# Side-chain substitutions in a minibinder against a YjbF family lipoprotein

A protein surface that mixes exposed aromatic and aliphatic side chains with acids and bases poses a chemical problem: a binder has to cover the nonpolar groups without burying charges that lack a partner. The site examined here, formed largely of strands on a YjbF family lipoprotein from Burkholderiaceae, was of this kind, and the starting design was a helical minibinder of 73 residues. All structures and effects on binding were computed, and none was measured.

Target sequence: MTLARSLACASIILLCACTQPMRAISDSYAFLRQTSEAQIERTVLAKDQRYLKVSSRGRTALLVLGYIERDPQGDVEVWYSGAREVLRIQNGRLVGATGLSTEWANVRLASPPDWLAVAGVTSYVRRRDVMPGYDFDEYDKVTVQPISMPSDTRYTGPGAAQLRWYVERSQGRIALRDARYAVAQKAGKAIVVYGEQCLDPGLCISWQRWPAEA

Starting binder sequence: MERFVRLYQQKALKAVKKNNAKLLIEFEAFLAYLSNQLEAGNKDPRIRKAYEQVVAIRRALAKEHPALFAPFD

Predicted starting complex, target first:
């Protein structure tokens, strides 16, 4: 009977070291246990990674950009946490959520307006497949309009008053709180730097690109 | 539920075809969702059935492509 404890510990360490994506995921997961904004501000970021600061239910974490999926309506950014939580974001809107208490899948937006072209109230249709409950093809009528910067925003970046702020209100089977977005304009293009949106009445997410000047 | 299992199975098959572990992220997140629902006491038999299906899919793919799944083990 060999003393496998020391060898098993070394083997476990080697497996963790050999699995670079899992190591990065483990580092992100450690941030979920640190719910302090100050701890995130002090976190040293890897130069080859892109980050999203996400808050929900009083907890804050950094998500890492996993990949970008090309789509005719704009690239879909796929962000993940160390806890196997995944957000899909297209032009700043949540178009997917996996590994949370409420799942949005197959989200389809019917010609959402370009942010910079929104001057008054305009609308589009959103359809979703939702879990739990297994509600397929949930219909929402979404209105979008410009607003003043909300006084209760969680955005912490510089120049918040210089951003273009928008509200989206959804009309559907389930009442959801308004979604809000902050949009920067760079080189004539809209870049959504902050969003807040509820997946269900009890699960609301806010996110911002991190670090904020990015 | 079968529609969701099929959706995430297709994502895992794409990750295999492209030999890209990052494309497994959503499949692994879906498995985690199912596991968390069972642990929270969700009694819907569709959850347990989907969990068993996704575990079986994962086992088969990881047997053939162990390096691809190792980051998630």
């Amino acid at each position: 009977m060999t003393l496998a404890r020391s060898l098993a510990c070394a083997s476990i360490i080697l497996l963790c070291a050999c699995t670079q994506p899992m190591r990065a995921i483990s580092d992100s997961y450690a941030f979920l246990r640190q719910t302090s904004e100050a701890q995130i501000e002090r976190t040293v970021l890897a130069k080859d990674q892109r980050y999203l600061k996400v808050s929900s239910r009083g907890r804050t974490a950094l998500l890492v950009l996993g990949y970008i999926e090309r789509d005719p309506q704009g690239d879909v950014e796929v962000w993940y946490s160390g806890a196997r939580e995944v957000l899909r974001i297209q032009n700043g809107r949540l178009v997917g959520a996996t590994g949370l208490s409420t799942e949005w899948a197959n989200v389809r937006l019917a010609s959402p307006p370009d942010w910079l072209a929104v001057a008054g109230v305009t609308s589009y249709v959103r359809r979703r497949d939702v879990m739990p409950g297994y509600d397929f093809d949930e219909y929402d009528k979404v209105t979008v309009q410009p607003i003043s910067m909300p006084s209760d925003t969680r955005y912490t970046g510089p120049g918040a008053a210089q951003l273009r702020w928008y509200v989206e209100r959804s009309q559907g089977r389930i009442a959801l709180r308004d979604a809000r977005y902050a949009v920067a304009q760079k080189a004539g293009k809209a870049i959504v730097v902050y969003g807040e949106q509820c997946l269900d009445p009890g699960l609301c997410i806010s996110w911002q690109r991190w670090p904020a000047e990015a | 539920m079968e529609r969701f299992v099929r959706l995430y199975q297709q994502k895992a098959l794409k990750a295999v075809k492209k030999n890209n572990a990052k494309l497994l992220i959503e499949f692994e997140a879906f498995l985690a969702y199912l596991s968390n629902q069972l642990e929270a006491g969700n009694k819907d038999p569709r959850i347990r059935k989907a969990y068993e299906q996704v575990v079986a899919i994962r086992r088969a793919l990881a047997k053939e492509h162990p390096a691809l799944f190792a980051p998630f083990d």

## 1. Phe30 to Ile and Pro71 to Arg

Changing binder Phe30 to Ile and Pro71 to Arg gave a variant that underperformed the starting design in silico. In helix 2, Phe30 had rested against target Met131, whereas the smaller Ile met target Thr98. Arg71, in helix 4, only grazed target Tyr80. The binder shifted and its Phe4 lost target Asp129 and Tyr134, so the ring at position 30 may have helped to set the pose.

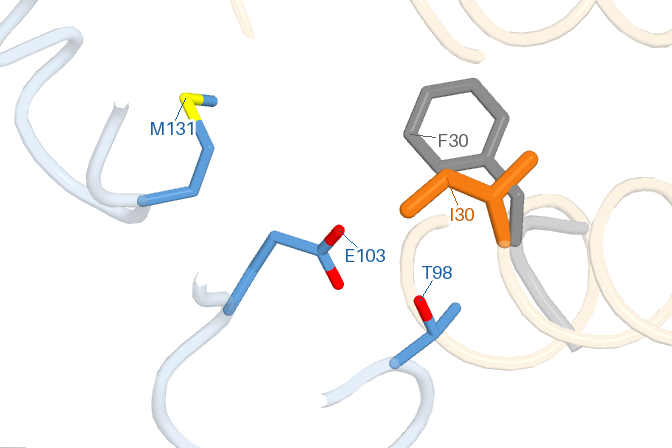
Phe30 to Ile, with the old side chain in gray, the new one in orange, and target Thr98, Glu103 and Met131 in blue. Dashes in these pictures mark polar contacts in a single prediction; only those that persist from model to model count as bonds in the text.

## 2. Ile25 to His and Arg46 to Met

With Ile25 to His and Arg46 to Met, the design was far less likely to bind, by the model. His25 in helix 2 still met target Tyr80, and Met46 in helix 3 still met target Tyr134, so the contacts explained little. A polar imidazole may have suited its position poorly, or the arginine's charge may have mattered.

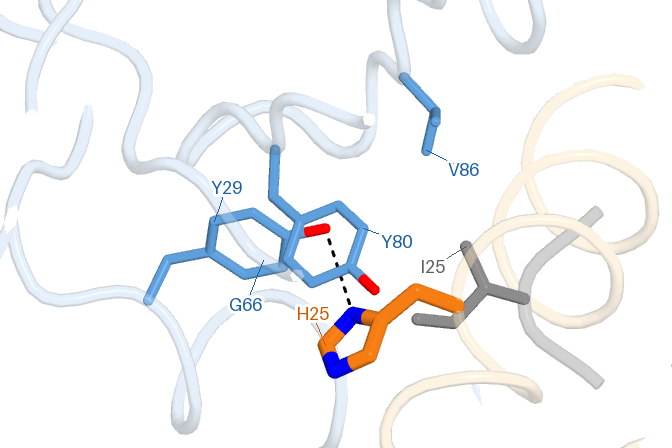
Ile25 to His, with target Tyr29, Gly66, Tyr80 and Val86.

## 3. Lys22 to Arg and Glu26 to Leu

Lys22 to Arg and Glu26 to Leu, both in helix 2, together underperformed the starting design in silico. Arg22 turned a marginal contact into hydrogen bonds with the backbone of target Leu65 and Gly66. Leu26 lay against target Val86 and Arg88 but could not replace the glutamate's salt bridge to that arginine or its hydrogen bond to target Tyr67. These losses probably outweighed the gain.

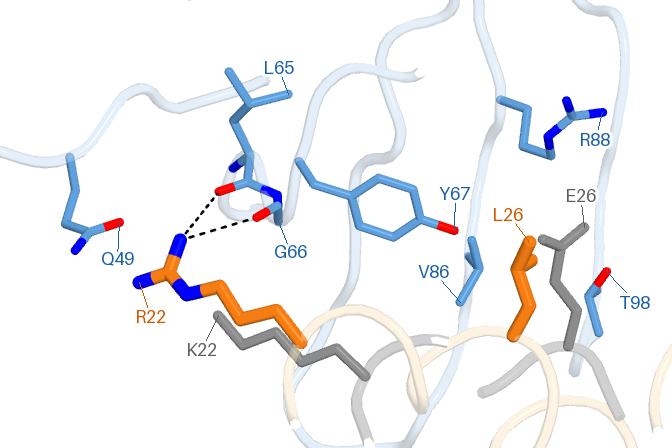
Glu26 to Leu and Lys22 to Arg, with target Leu65, Gly66, Tyr67, Val86 and Arg88.

## 4. Phe4 to Val and Lys22 to Ala

The variant carrying Phe4 to Val and Lys22 to Ala was about level with the starting design in silico. In helix 1, Val4 kept target Ala105, Met131 and Phe136 but no longer reached Asp129 or Tyr134. Ala22, like the lysine, only skimmed the target. Binder Tyr8 lost its hydrogen bond to target Thr98, perhaps offset by a new backbone hydrogen bond between binder Ile47 and target Tyr134. Neither substitution was kept.

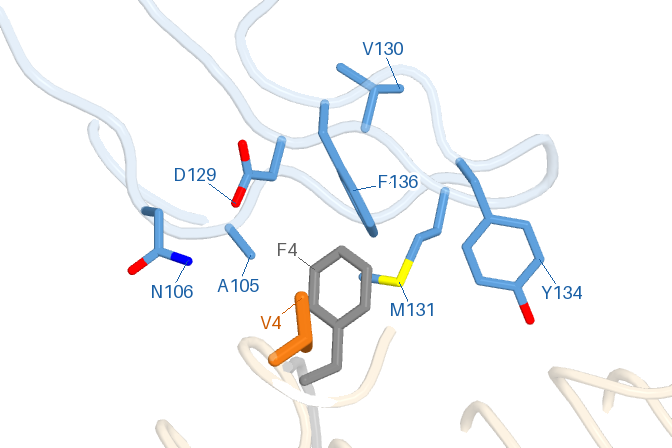
Phe4 to Val, with target Ala105, Asp129, Met131, Tyr134 and Phe136.

## 5. Met1 to Leu and Phe72 to Asp

By the model, Met1 to Leu with Phe72 to Asp made binding less likely. At the binder's N terminus, Leu1 retained target Tyr134 but lost Met131. In helix 4, Phe72 had made a backbone hydrogen bond with target Arg84, whereas Asp72 made no lasting contact despite its complementary charge. Either loss could have contributed.

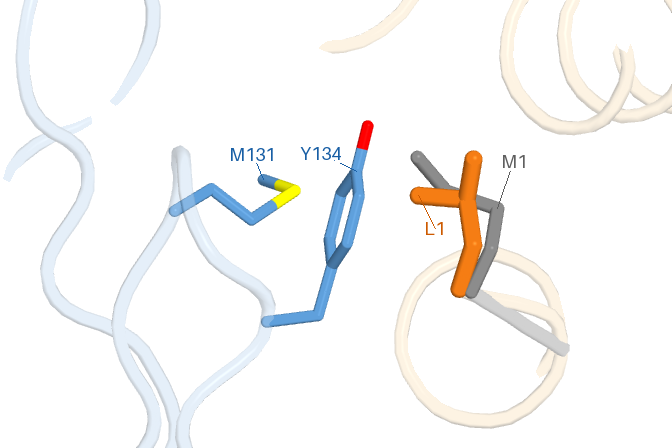
Met1 to Leu, with target Met131 and Tyr134 and the old binder laid onto the new pose.

## 6. Glu28 to Leu and Asp44 to Asn

Glu28 to Leu combined with Asp44 to Asn underperformed in silico, and the starting design remained the best design so far. Leu28 in helix 2 settled against target Arg84, which the glutamate had only brushed, while loop position 44 stayed at the edge of target Tyr134. Binder Phe72 lost its hydrogen bond to target Arg84, and binder Arg46 its packing against target Tyr134. Removing an acid near a target arginine may have been unfavorable.

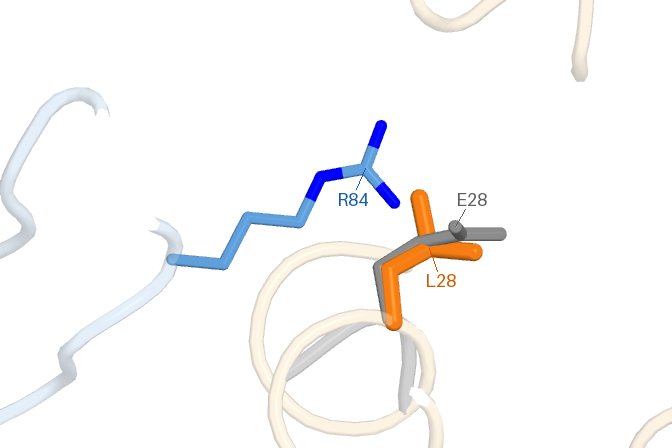
Glu28 to Leu beside target Arg84, with the old binder superposed on the new pose.

## 7. Ile25 to Leu and Tyr33 to Phe

Ile25 to Leu and Tyr33 to Phe, both in helix 2, together outperformed the starting design in silico by a wide margin. Leu25 kept target Tyr80 and also reached Tyr67. Phe33 kept target Glu103 and Met131 and added Gly99. Binder Lys22 and Pro71 also gained contact with the target's own Ile25.

Leucine branches farther from the backbone than isoleucine, which may have let it span both tyrosines, and dropping the hydroxyl at position 33 may have made that ring easier to bury. The two contributions were not separated, and both substitutions were carried forward.

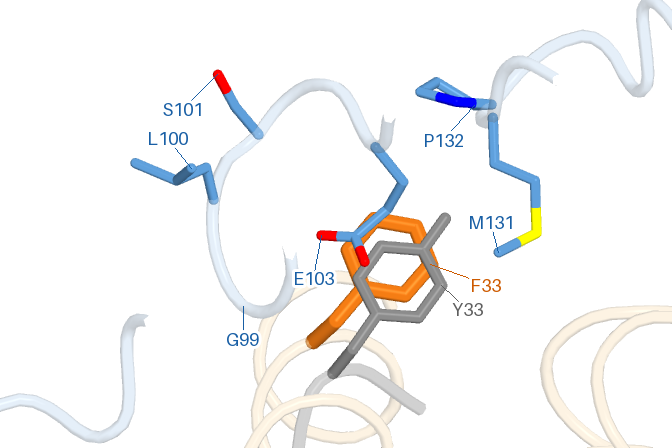
Tyr33 to Phe, with target Gly99, Glu103, Met131 and Pro132.

## 8. Leu23 to Phe and Arg46 to Ile

Adding Leu23 to Phe and Arg46 to Ile left the variant far less likely to bind, by the model, than the best design so far. Leu23 in helix 2 had touched target Tyr67, and Arg46 in helix 3 target Tyr134. The variant could not be placed reliably on the target, so crowding by the new ring and loss of the arginine's reach or charge remained conjectures.

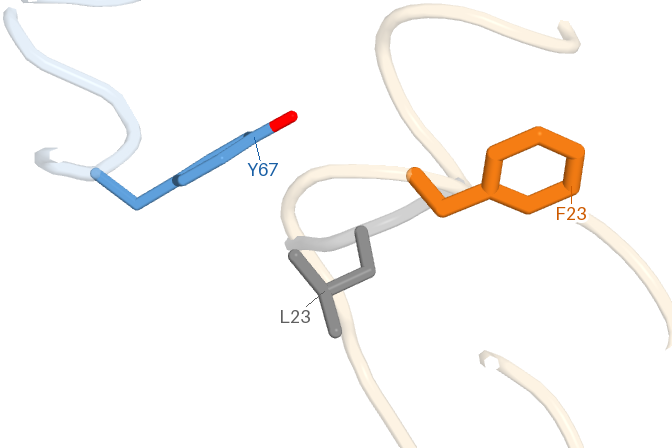
Leu23 to Phe beside target Tyr67, with the variant laid onto the earlier design's pose.

## 9. Leu24 to Phe and Leu25 to Ile

The pair Leu24 to Phe and Leu25 to Ile underperformed heavily in silico. Position 24 in helix 2 made no stable target contact with either side chain. The restored isoleucine still met target Tyr67 and Tyr80, although binder Lys22 and Pro71 lost target Ile25. The result fitted a preference for leucine at position 25, but reaching both tyrosines was evidently not enough, and Phe24 might instead have disturbed the binder's fold.

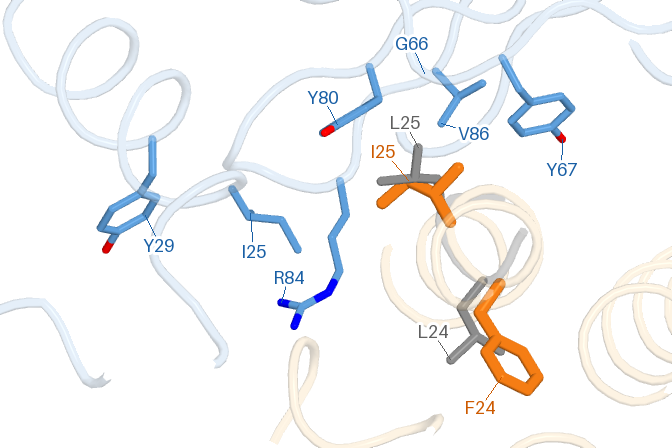
Leu25 to Ile and Leu24 to Phe, with target Ile25, Gly66, Tyr67 and Tyr80.

## 10. Phe4 to Val and Ser35 to Lys

Phe4 to Val, this time with Ser35 to Lys, made the design less likely to bind, by the model. Phe4 had covered target Ala105, Asp129, Met131 and Phe136, of which Val4 retained only Phe136. Position 35 in helix 2 had no persistent contact before or after. Reduced packing was a plausible cause, since valine had kept more of this patch in variant 4, though an effect of Lys35 could not be excluded.

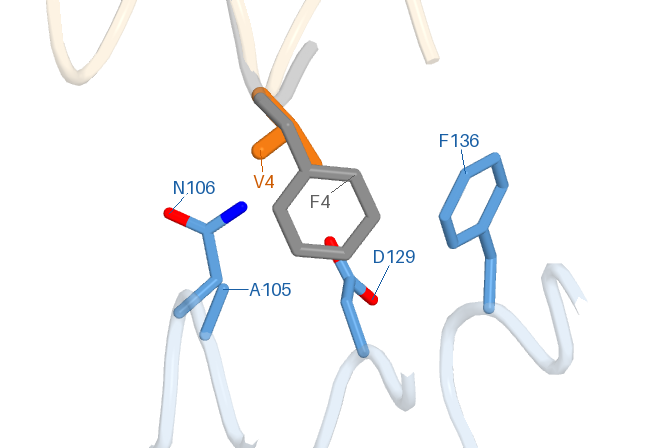
Phe4 to Val, with target Ala105, Asn106, Asp129 and Phe136 and the old binder laid onto the new pose.

## 11. Phe4 to Met and Ala50 to Asp

The variant with Phe4 to Met and Ala50 to Asp outperformed the best design so far in silico. Met4 held target Met131 and Phe136 while giving up Ala105 and Asp129. In helix 3, where Ala50 had made no stable contact, Asp50 lay against target Tyr134 and hydrogen-bonded to it. Binder Arg46 gained a backbone hydrogen bond with the same tyrosine and binder Arg3 a salt bridge with target Asp137, although binder Met1 lost its packing.

A carboxylate is a good acceptor for a tyrosine hydroxyl, and flexible methionine may have let neighboring residues settle, but neither effect was isolated. Both substitutions were carried forward.

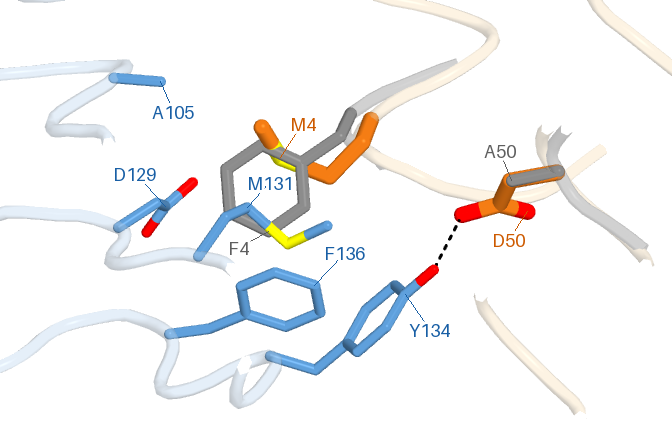
Phe4 to Met and Ala50 to Asp, with target Met131, Tyr134 and Phe136 and the old binder superposed on the new pose.

## 12. Gln37 to Phe and Asp73 to Leu

After Gln37 to Phe and Asp73 to Leu, binding was far less likely, by the model. Gln37 in helix 2 had rested on target Pro132, while the C-terminal Asp73 had no regular partner. No dependable pose emerged to explain the decline, though both substitutions put hydrophobic groups at formerly polar positions.

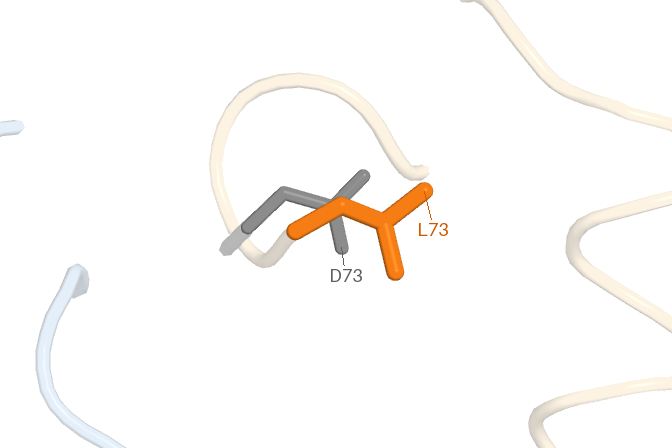
Asp73 to Leu, with the variant laid onto the earlier design's pose and no target residue near enough to draw.

## 13. Leu7 to Ile and Lys22 to Gln

Leu7 to Ile with Lys22 to Gln made little difference in silico. Ile7 in helix 1 drew back from target Asn106, and Gln22 kept target Gly66 while exchanging target Tyr80 for target Ile25. New packing of binder Ala29 on target Val86 and binder Phe72 on target Tyr29 may have compensated. The pair was not adopted.

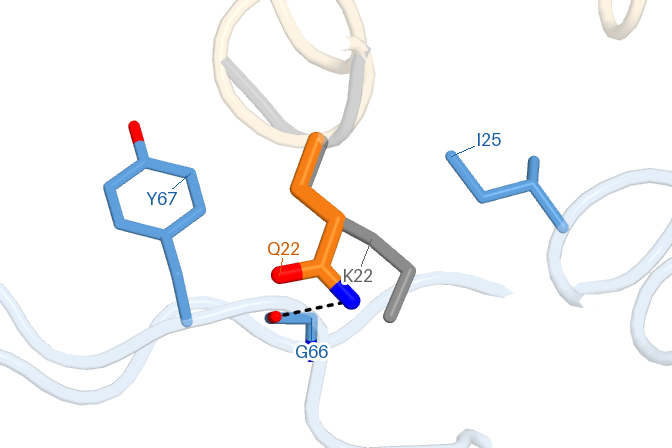
Lys22 to Gln, with target Ile25, Gly66 and Tyr67 and the old binder laid onto the new pose.

## 14. Phe33 to Leu and Asn42 to Tyr

With Phe33 to Leu and Asn42 to Tyr, the variant underperformed the best design so far in silico. Leu33 kept target Glu103 and Met131 but lost Pro132, against which the binder's loop residue Tyr42 now packed. The pose shifted, suggesting that the ring at position 33 had helped to seat helix 2. Extra contacts made by binder Met4 did not rescue the variant.

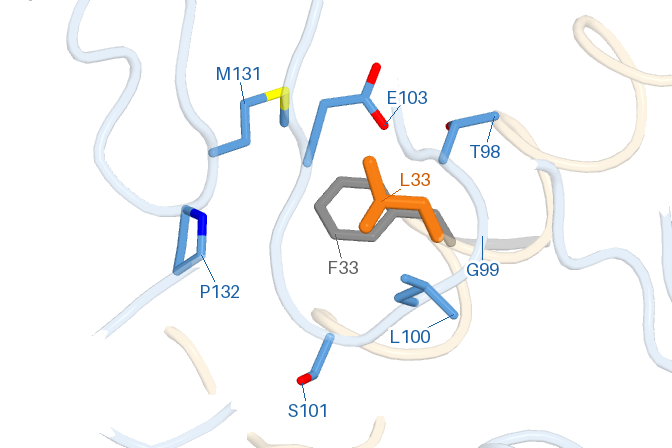
Phe33 to Leu, with target Gly99, Glu103, Met131 and Pro132.

## 15. Glu2 to Asp and Arg3 to Trp

Glu2 to Asp and Arg3 to Trp left the design about as likely to bind, by the model, and were not retained. Asp2, in the N-terminal loop, only grazed target Tyr134. In helix 1, Trp3 kept target Phe136 but replaced salt bridges to target Asp129 and Asp137 with a hydrogen bond to Asp129. Relief of repulsion from target Arg108 may have balanced that loss.

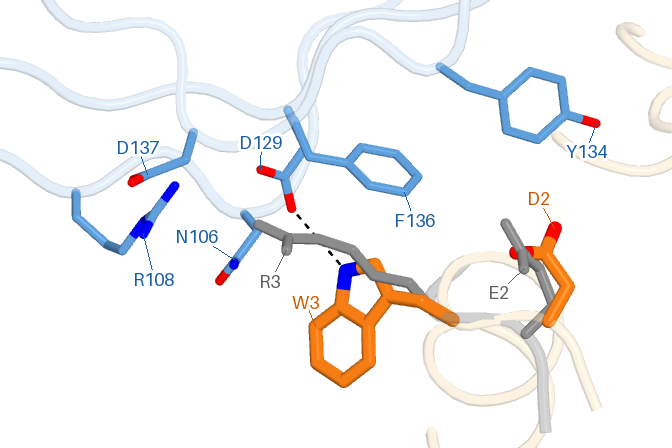
Arg3 to Trp and Glu2 to Asp, with target Arg108, Asp129, Tyr134, Phe136 and Asp137.

## 16. Glu2 to Met and Met4 to Leu

The combination of Glu2 to Met and Met4 to Leu roughly matched the best design so far in silico. Met2 gained contact with target Tyr134, and Leu4 added target Ala105 to Met131 and Phe136. The extra nonpolar contact brought no clear predicted benefit, and neither substitution was kept.

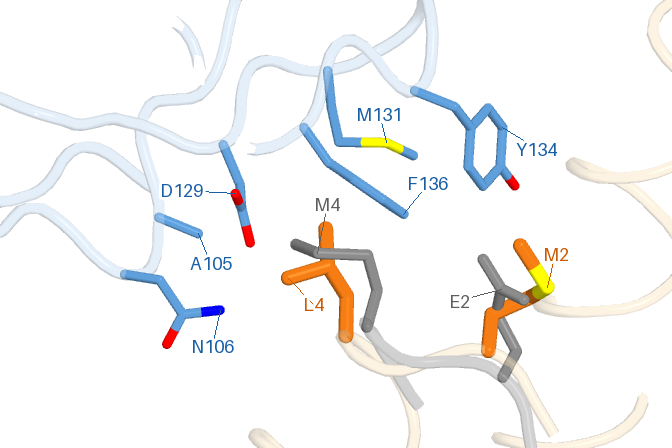
Met4 to Leu and Glu2 to Met, with target Ala105, Met131, Tyr134 and Phe136.

## The final design and what the predictions favored

Variant 11 was the best overall and far outperformed the starting design in silico. It carried Phe4 to Met, Ile25 to Leu, Tyr33 to Phe and Ala50 to Asp.

Final binder sequence: MERMVRLYQQKALKAVKKNNAKLLLEFEAFLAFLSNQLEAGNKDPRIRKDYEQVVAIRRALAKEHPALFAPFD

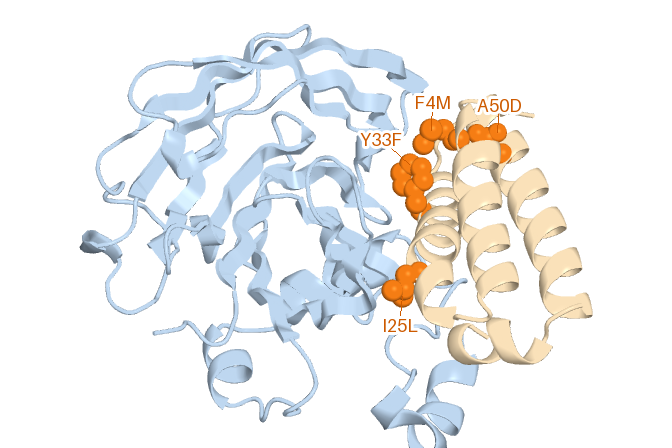
The final complex, with the target in pale blue, the binder in pale orange and side chains that differ from the start as orange spheres.

Because substitutions came in pairs, each positional preference remained an inference. Along helix 2, the predictions favored leucine at position 25 against target Tyr67 and Tyr80, and phenylalanine at position 33 against target Met131 and Pro132. They also favored keeping acids at positions 26 and 28, which in the final model formed salt bridges with target Arg88 and Arg84, respectively.

In helix 3, the favored arrangement gathered Arg46, Ile47 and Asp50 around target Tyr134, combining packing with hydrogen bonds. In helix 1, Tyr8 hydrogen-bonded to target Thr98, position 3 accepted arginine or tryptophan, and position 4 suited a nonpolar side chain, such as methionine or leucine, that reached both target Met131 and Phe136.

The predictions disfavored variants that replaced the acids facing target arginines, put histidine or isoleucine at position 25, exchanged the rings at positions 30 or 33 for aliphatic groups, or made Gln37 or Arg46 hydrophobic. Overall, they favored well-fitted nonpolar side chains with the surrounding polar partners preserved, and did not reliably reward added hydrophobic bulk.